The target is a flavin-nucleotide-binding protein from Bacillota.

Target sequence: MLPDKVRKLFQEHLWYIATYGDEPNVVPVGFKCVCDDGRLAIGAVLLETTLENIKANGKIAVSCANPLTGEAYQIKGTAKIVTEGEAYEHYQKLTEDTFKGTMSLKCAVIITPEKLINCSPNEHNKEDISL

Starting minibinder: NSASNLSKKDIEKLVDEAFDDLDKTGDVDALLDRLADKVTDANLDQLRYFKEALDKELDELAEEMKKGKKNTPRQKALARITFHVMFMTEPKSR

Here is the predicted structure of the unmutated complex.
Amino acid sequence: MLPDKVRKLFQEHLWYIATYGDEPNVVPVGFKCVCDDGRLAIGAVLLETTLENIKANGKIAVSCANPLTGEAYQIKGTAKIVTEGEAYEHYQKLTEDTFKGTMSLKCAVIITPEKLINCSPNEHNKEDISL
Amino acid sequence: NSASNLSKKDIEKLVDEAFDDLDKTGDVDALLDRLADKVTDANLDQLRYFKEALDKELDELAEEMKKGKKNTPRQKALARITFHVMFMTEPKSR
Repeated sequence: MLPDKVRKLFQEHLWYIATYGDEPNVVPVGFKCVCDDGRLAIGAVLLETTLENIKANGKIAVSCANPLTGEAYQIKGTAKIVTEGEAYEHYQKLTEDTFKGTMSLKCAVIITPEKLINCSPNEHNKEDISL
Repeated sequence: NSASNLSKKDIEKLVDEAFDDLDKTGDVDALLDRLADKVTDANLDQLRYFKEALDKELDELAEEMKKGKKNTPRQKALARITFHVMFMTEPKSR
């Protein structure tokens, strides 16, 4: 389980999602949540390269920072693309509501955290936190 | 930074003119260049006005799609700028 302060940071600030194929790819995501079971979820409406990379190797990193305090963490883990289930249905409805029916959710992505890295500019920088 | 002085009417005009130009040129990047800095600098009230104006453009997109139009410049632009407004709204709403 992610520590409470990390969950709060990720609930309150934008995420940047890193994946790779032949080259690195980094994109922001707006449809995101920290699940009660400690996994992360995102809804994919516009993502393309990110999804291709996840299909190829399943590896993902998520960066999140509070720009006012400098608190920052990276979560590394495994991503799974889903087209059914609670996360998928939630983002399907959110996509419908947000875009007034003009756009469709491609999928949801479920992220299982495996490694938590402190990226804050303090004495704990680069500390690995076992998950 | 200082809030921009754009009123609700100013924002409605900006969005309307940007999408009118998009309809003529098909140039999504030009639309984003016109609007992106203003969305980035917007306060919560202005972000709400942007979303309201974009909702009108979404209604027009919905009518076009009922007529069989697909993968249009309007659809691409609305997807990107609507997410931009959401990205700016979430941190400012706390």

Every structure and binding outcome here is computed, with no experimental measurement behind it.

The predicted effect of L58Q+L78K on affinity is severely detrimental. In the starting binder, Leu58 on helix 3 rests against the target's Phe99 and Lys100, while Leu78 on helix 4 grazes target Phe99 and Met103. The mutant cannot be placed reliably on the target. Making both leucines polar may spoil a greasy contact or the binder's own packing, and the starting design remains the parent sequence.

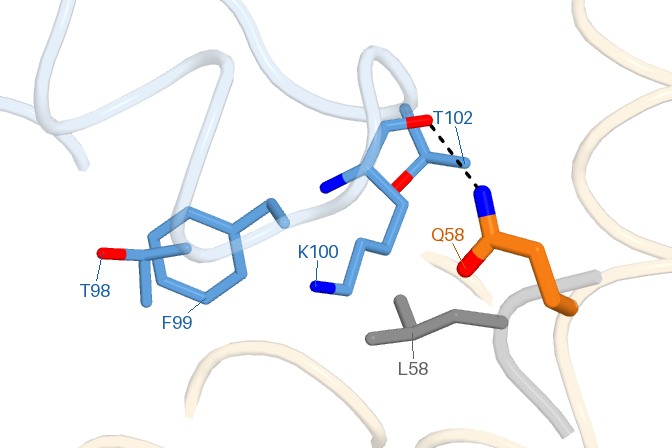
L58Q, with the old side chain in gray, the new one in orange, and target Thr98, Phe99, Lys100 and Thr102 in blue. Throughout, dashed lines are the polar contacts of just the one model drawn; the text follows the consensus of the predictions, so the two can differ.

The D59E+Q75K+F87M variant is predicted to bind the target better. Binder residue 59 trades its salt bridge with target Lys100 for simple packing, and residue 75 trades a hydrogen bond to the backbone of target Thr102 for contact with Met103. The binder's Phe87 covers target Leu14, Pro28, Val29 and Gly30, whereas Met87 keeps only Pro28. Binder Phe83 also slips away from target Phe31, Val45 and Leu46. These contacts don't explain the gain, and no single mutation can take credit. All three enter the parent sequence.

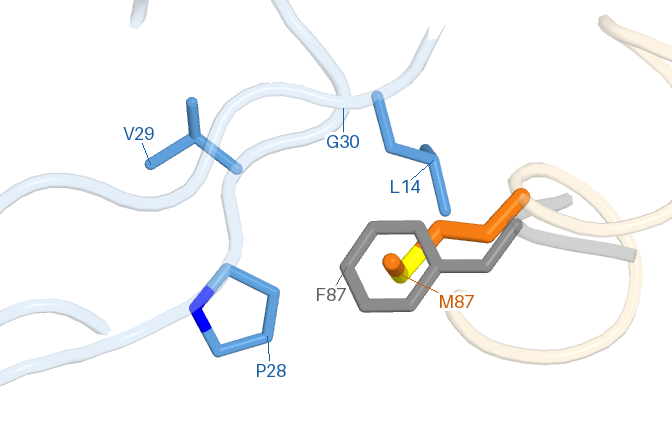
F87M beside target Leu14, Pro28, Val29 and Gly30.

Should L58V+E59D be adopted, the target is expected to be held more weakly. The binder's Val58 still meets target Phe99 and Lys100, and its Asp59 restores the salt bridge to that lysine. Despite some new contacts along helix 4, binder Lys51 loses a hydrogen bond to the backbone of target Thr98, and binder Asp55 leaves target Lys100. An added salt bridge is no guarantee of improvement, and the parent sequence stays.

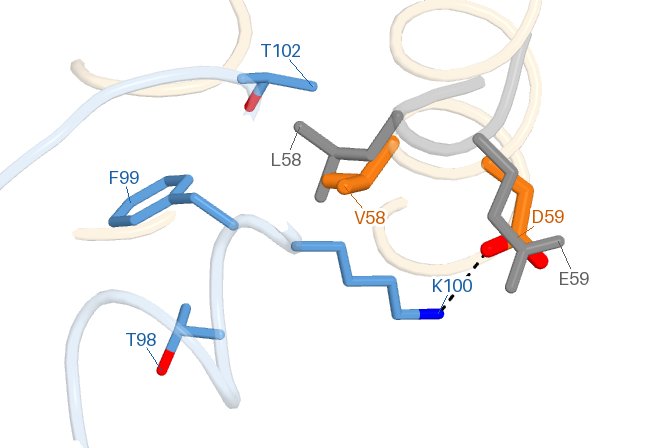
L58V+E59D with target Thr98, Phe99, Lys100 and Thr102.

For L78F+R94N, the computed effect on affinity is strongly detrimental. In the parent sequence, Leu78 only brushes target Met103, while Arg94, at the binder's tail, hydrogen-bonds to the backbone of target Gln11 and lies against Glu12. No dependable complex emerges for the mutant, so crowding by the new ring cannot be told apart from loss of the arginine's reach. Neither mutation is kept.

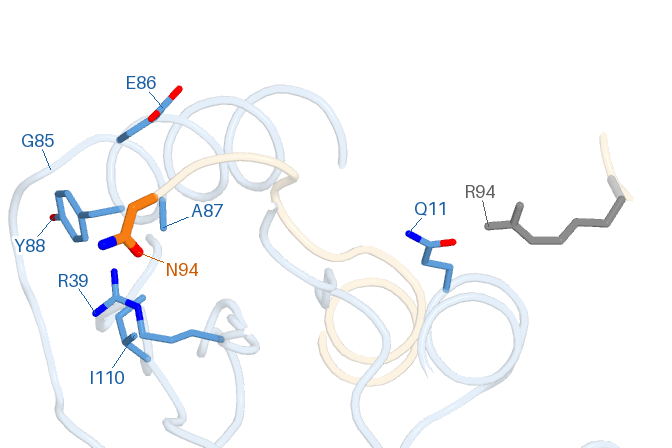
R94N, with the mutant laid onto the parent sequence's pose, near target residues including Gln11, Arg39, Glu86 and Tyr88.

The K51H+L58W+E90L variant binds much worse in the prediction and is set aside. It alters binder Lys51, which bonds to the backbone of target Thr98, binder Leu58, which sits on target Phe99 and Lys100, and binder Glu90, which skims target Gln11. Tryptophan may be too bulky here, but without a trustworthy bound structure that is a guess.

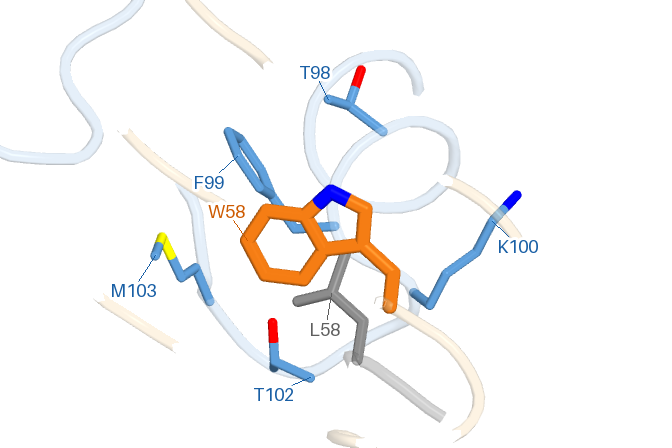
L58W among target Thr98, Phe99, Lys100, Thr102 and Met103.

With F83M+P91Q adopted, the target is predicted to be held more tightly. The binder's Phe83 has only glancing contact with target Pro28, Val29 and Gly30, but Met83 settles against target Phe31, Val45, Leu46 and Phe99. A flexible chain plausibly fits this hydrophobic patch better than a rigid ring. Binder Gln91 reaches target Leu14, where proline has no steady partner, and may also ease the end of helix 4. Either mutation could be responsible, and both join the parent sequence.

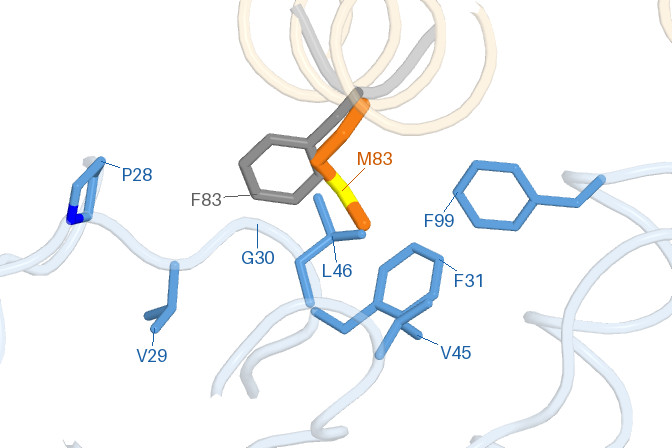
F83M with target residues including Phe31, Val45, Leu46 and Phe99.

Little or no effect on affinity is expected from H84L. Neither histidine nor leucine at this helix 4 position makes lasting contact with the target, so the extra hydrophobic surface apparently has nothing to bind. The parent sequence keeps His84.

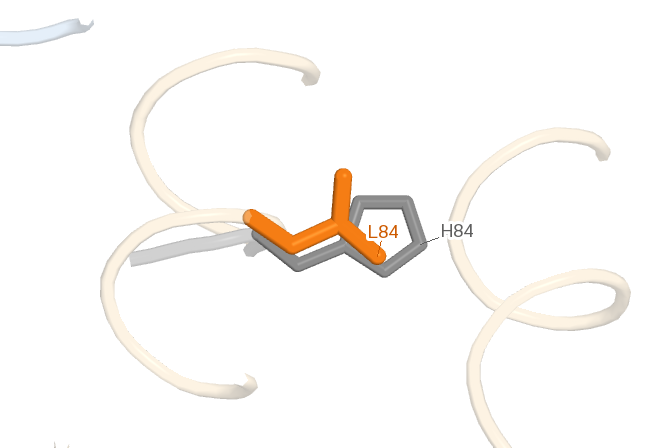
H84L on the binder, with no target residue near enough to draw.

The L58R+M65I+M87E variant is modelled as binding far worse and is dropped. In the parent sequence, Leu58 contacts target Phe99 and Lys100, Met65 contacts target Thr102, and Met87 now spans target Leu14, Pro28, Val29 and Gly30. The mutant finds no convincing placement. A likely cause is the introduction of charges into largely nonpolar contacts, where shedding water is costly.

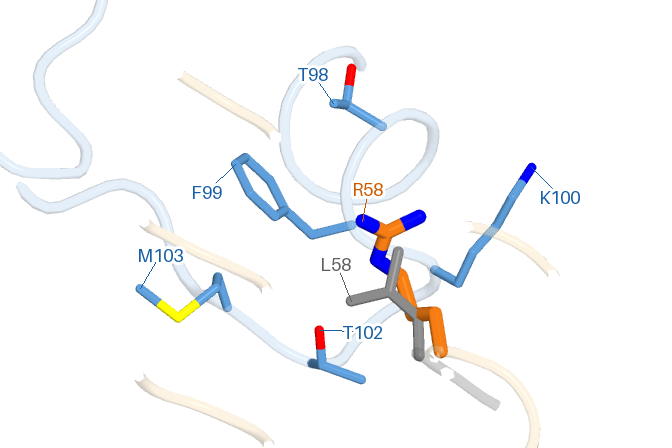
L58R near target Thr98, Phe99, Lys100, Thr102 and Met103.

Should T82W be adopted, the predicted hold on the target becomes far weaker. The binder's Thr82, on helix 4, nestles against target Phe99, and tryptophan touches both that ring and target Thr98. Some contacts form elsewhere, but binder Lys51 and Met86 lose target Thr98, and binder Met83 loses target Leu46. The large ring seems to push its neighbors out of position, so threonine stays.

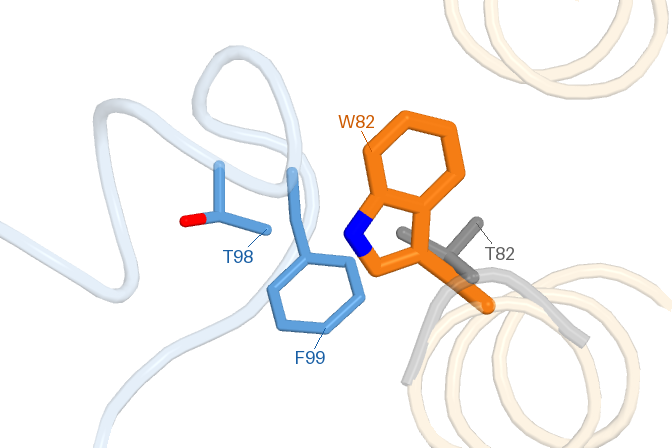
T82W beside target Thr98 and Phe99.

The expected effect of T82S on affinity is detrimental. Serine still touches target Phe99, and binder Met86 gains target Phe31, but the hydrogen bond from binder Lys51 to target Thr98 disappears. Serine lacks only threonine's methyl group, which suggests that this small piece helps seat the binder. The mutation is not retained.

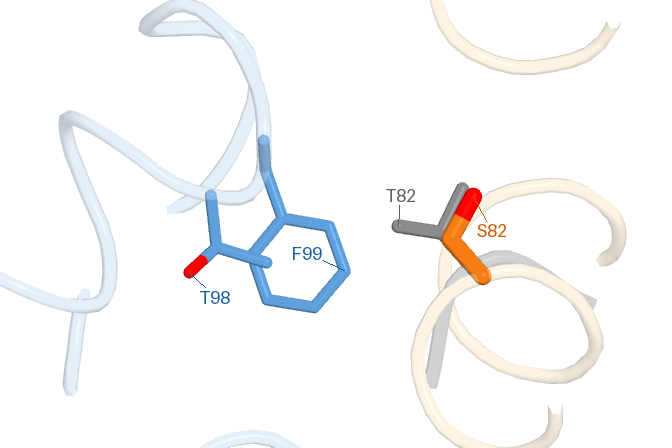
T82S next to target Thr98 and Phe99.

The T82Y variant is predicted to bind much worse, and it too is discarded. Like tryptophan, tyrosine extends the contact from target Phe99 to Thr98, while binder Lys51 loses its backbone hydrogen bond. New contacts from binder Met86 to target Phe31 and binder Arg94 to target His13 do not compensate. This site appears to have little room for a ring.

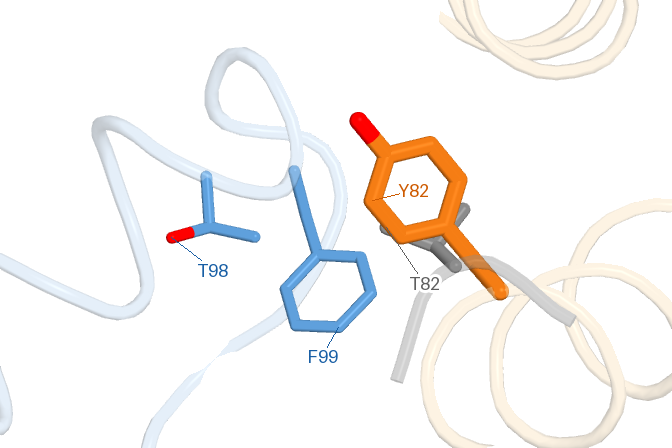
T82Y alongside target Thr98 and Phe99.

If D55T is adopted, the target is expected to be held more weakly. The binder's Asp55, on helix 3, lies against target Lys100 and forms a salt bridge with it. Neutral threonine hardly reaches that lysine, and the bond from binder Lys51 to target Thr98 goes as well. Losing the charge pair is the simplest explanation, and Asp55 stays.

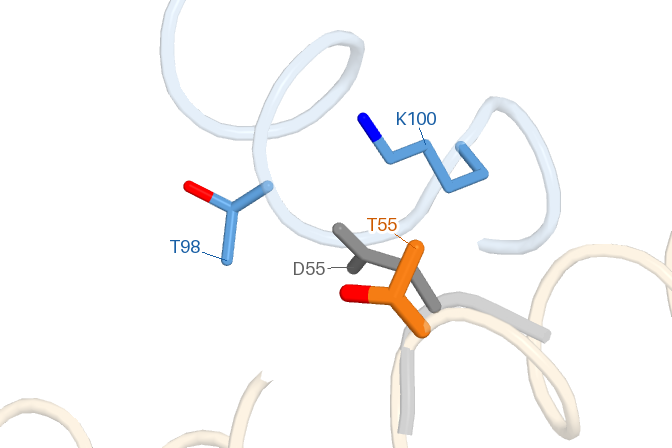
D55T with target Thr98 and Lys100.

The modelled effect of L61Y+T82L+E90K on affinity is heavily detrimental. Binder residues 61 and 82 keep their respective target partners, Thr102 and Phe99, and binder residue 90 shifts its faint contact from target Gln11 and Lys32 to Gly30. Binder Lys51 again loses its hydrogen bond. That echoes the other replacements of binder Thr82, although the blame cannot be divided among these mutations. None is carried forward.

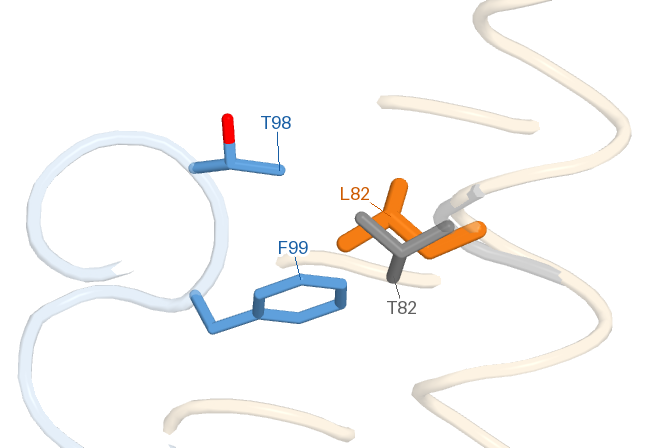
T82L near target Thr98 and Phe99.

The L61N variant is computed to bind far worse. The binder's Leu61, on helix 3, leans on target Thr102, while asparagine makes no stable contact. Farther away, binder Met83 loses target Leu46, which binder Ala79 picks up, and binder Met86 loses target Thr98. The leucine probably helps position the wider interface, and it remains in the parent sequence.

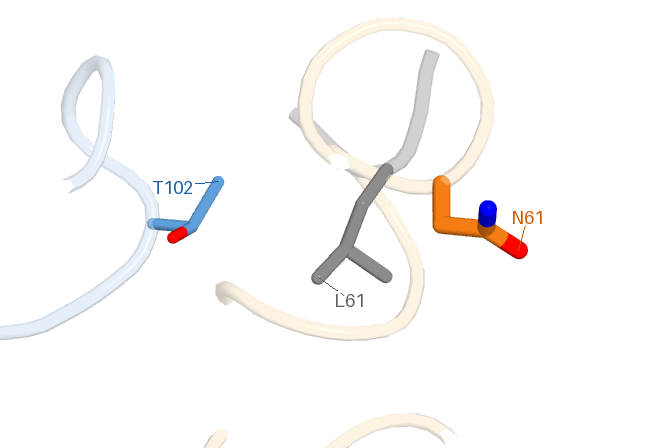
L61N beside target Thr102.

Adopting M83L+Q91L is predicted to loosen the hold on the target greatly. Binder Leu83 keeps target Phe31 and Leu46 but misses Val45 and Phe99, which methionine reaches. Binder Leu91 touches target Leu14 as glutamine does, and binder Met86 loses target Thr98. A branched side chain may fill the hydrophobic patch less well, though removing the glutamine could matter too. The parent sequence is unchanged.

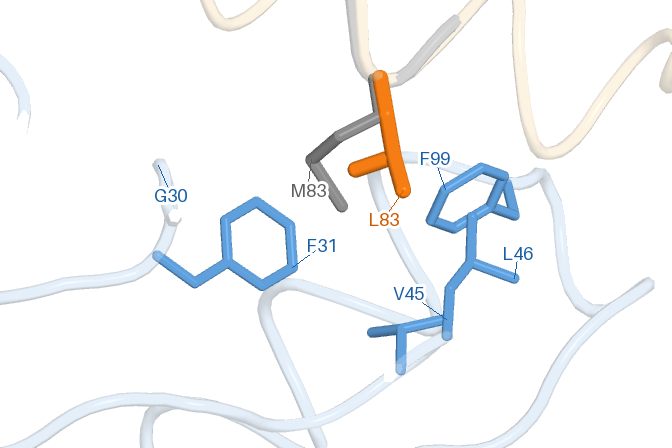
M83L among target Gly30, Phe31, Val45, Leu46 and Phe99.

The predicted effect of M86Y on affinity is beneficial. The binder's Met86, on helix 4, contacts target Thr98, whereas tyrosine lies against target Gly30, Phe31 and Leu94. A flat aromatic ring plausibly suits this surface, where glycine allows a close approach and the other residues offer nonpolar packing. Tyr86 enters the parent sequence.

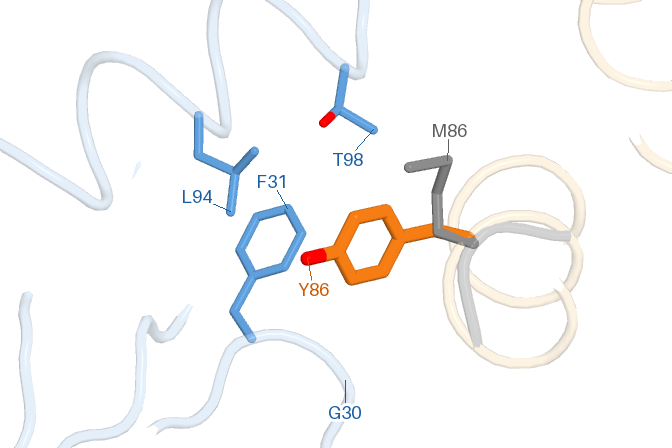
M86Y with target Gly30, Phe31, Leu94 and Thr98.

The M65T+M87W+Q91V variant is expected to bind much worse. Binder Trp87 keeps methionine's contacts with target Leu14, Pro28 and Gly30 and adds Val29. However, binder Thr65 no longer reaches target Thr102, and binder Met83 loses target Leu46. In the parent sequence, Gln91 now hydrogen-bonds to target His13 and the backbone of Leu14, whereas valine merely grazes target Glu12. These losses may outweigh anything the larger ring offers, and the mutations are left behind.

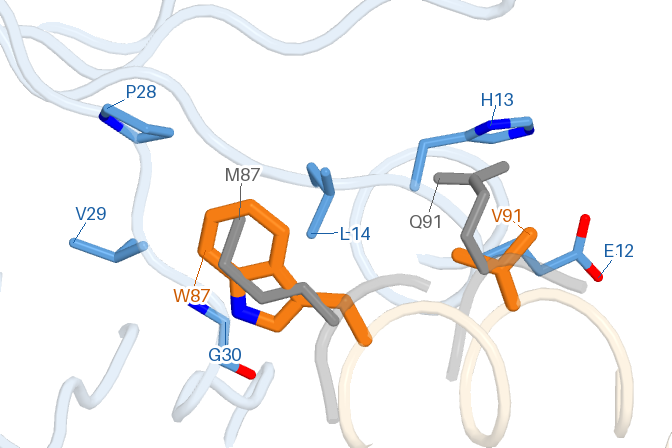
M87W+Q91V with target Glu12, His13, Leu14, Pro28, Val29 and Gly30.

The best design overall carries D59E+Q75K+F83M+M86Y+F87M+P91Q. It is predicted to bind far better than the starting design, and its interface is modelled with confidence.

Final sequence: NSASNLSKKDIEKLVDEAFDDLDKTGDVDALLDRLADKVTDANLDQLRYFKEALDKELEELAEEMKKGKKNTPRKKALARITMHVYMMTEQKSR

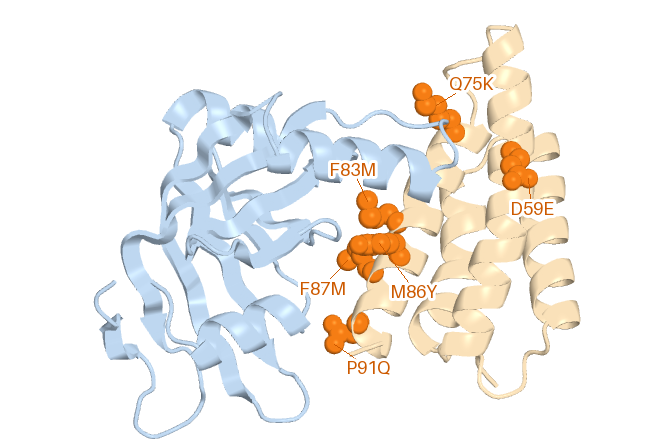
The whole final complex, with the target in pale blue, the binder in pale orange, and side chains that differ from the start as orange spheres.

The predictions favor a binder that grips the target's stretch from Thr98 to Met103 with two helices. On helix 3, that means Lys51 to bond with the backbone of target Thr98, an acidic Asp55 to pair with target Lys100, and nonpolar Leu58, Leu61 and Met65 to cover target Phe99, Lys100 and Thr102. Single mutations support binder Asp55 and Leu61 directly, while the others are changed only in combination. On helix 4, Lys75 and Ala79 meet target Met103, and a compact threonine at binder position 82 suits target Phe99 better than serine or a large ring.

Farther along helix 4, the favored design has flexible methionines at 83, for the target's Phe31, Val45, Leu46 and Phe99, and at 87, for its Leu14, Pro28 and Gly30. An aromatic tyrosine at binder position 86, the only gain traced to a single mutation, covers target Gly30, Phe31 and Leu94, and a polar glutamine at 91 bonds to target His13 and Leu14. The predictions argue against putting polar or charged side chains in place of the binder's hydrophobic contacts, removing its negative charge at 55, or adding bulk at 82, even when the larger residue touches more of the target.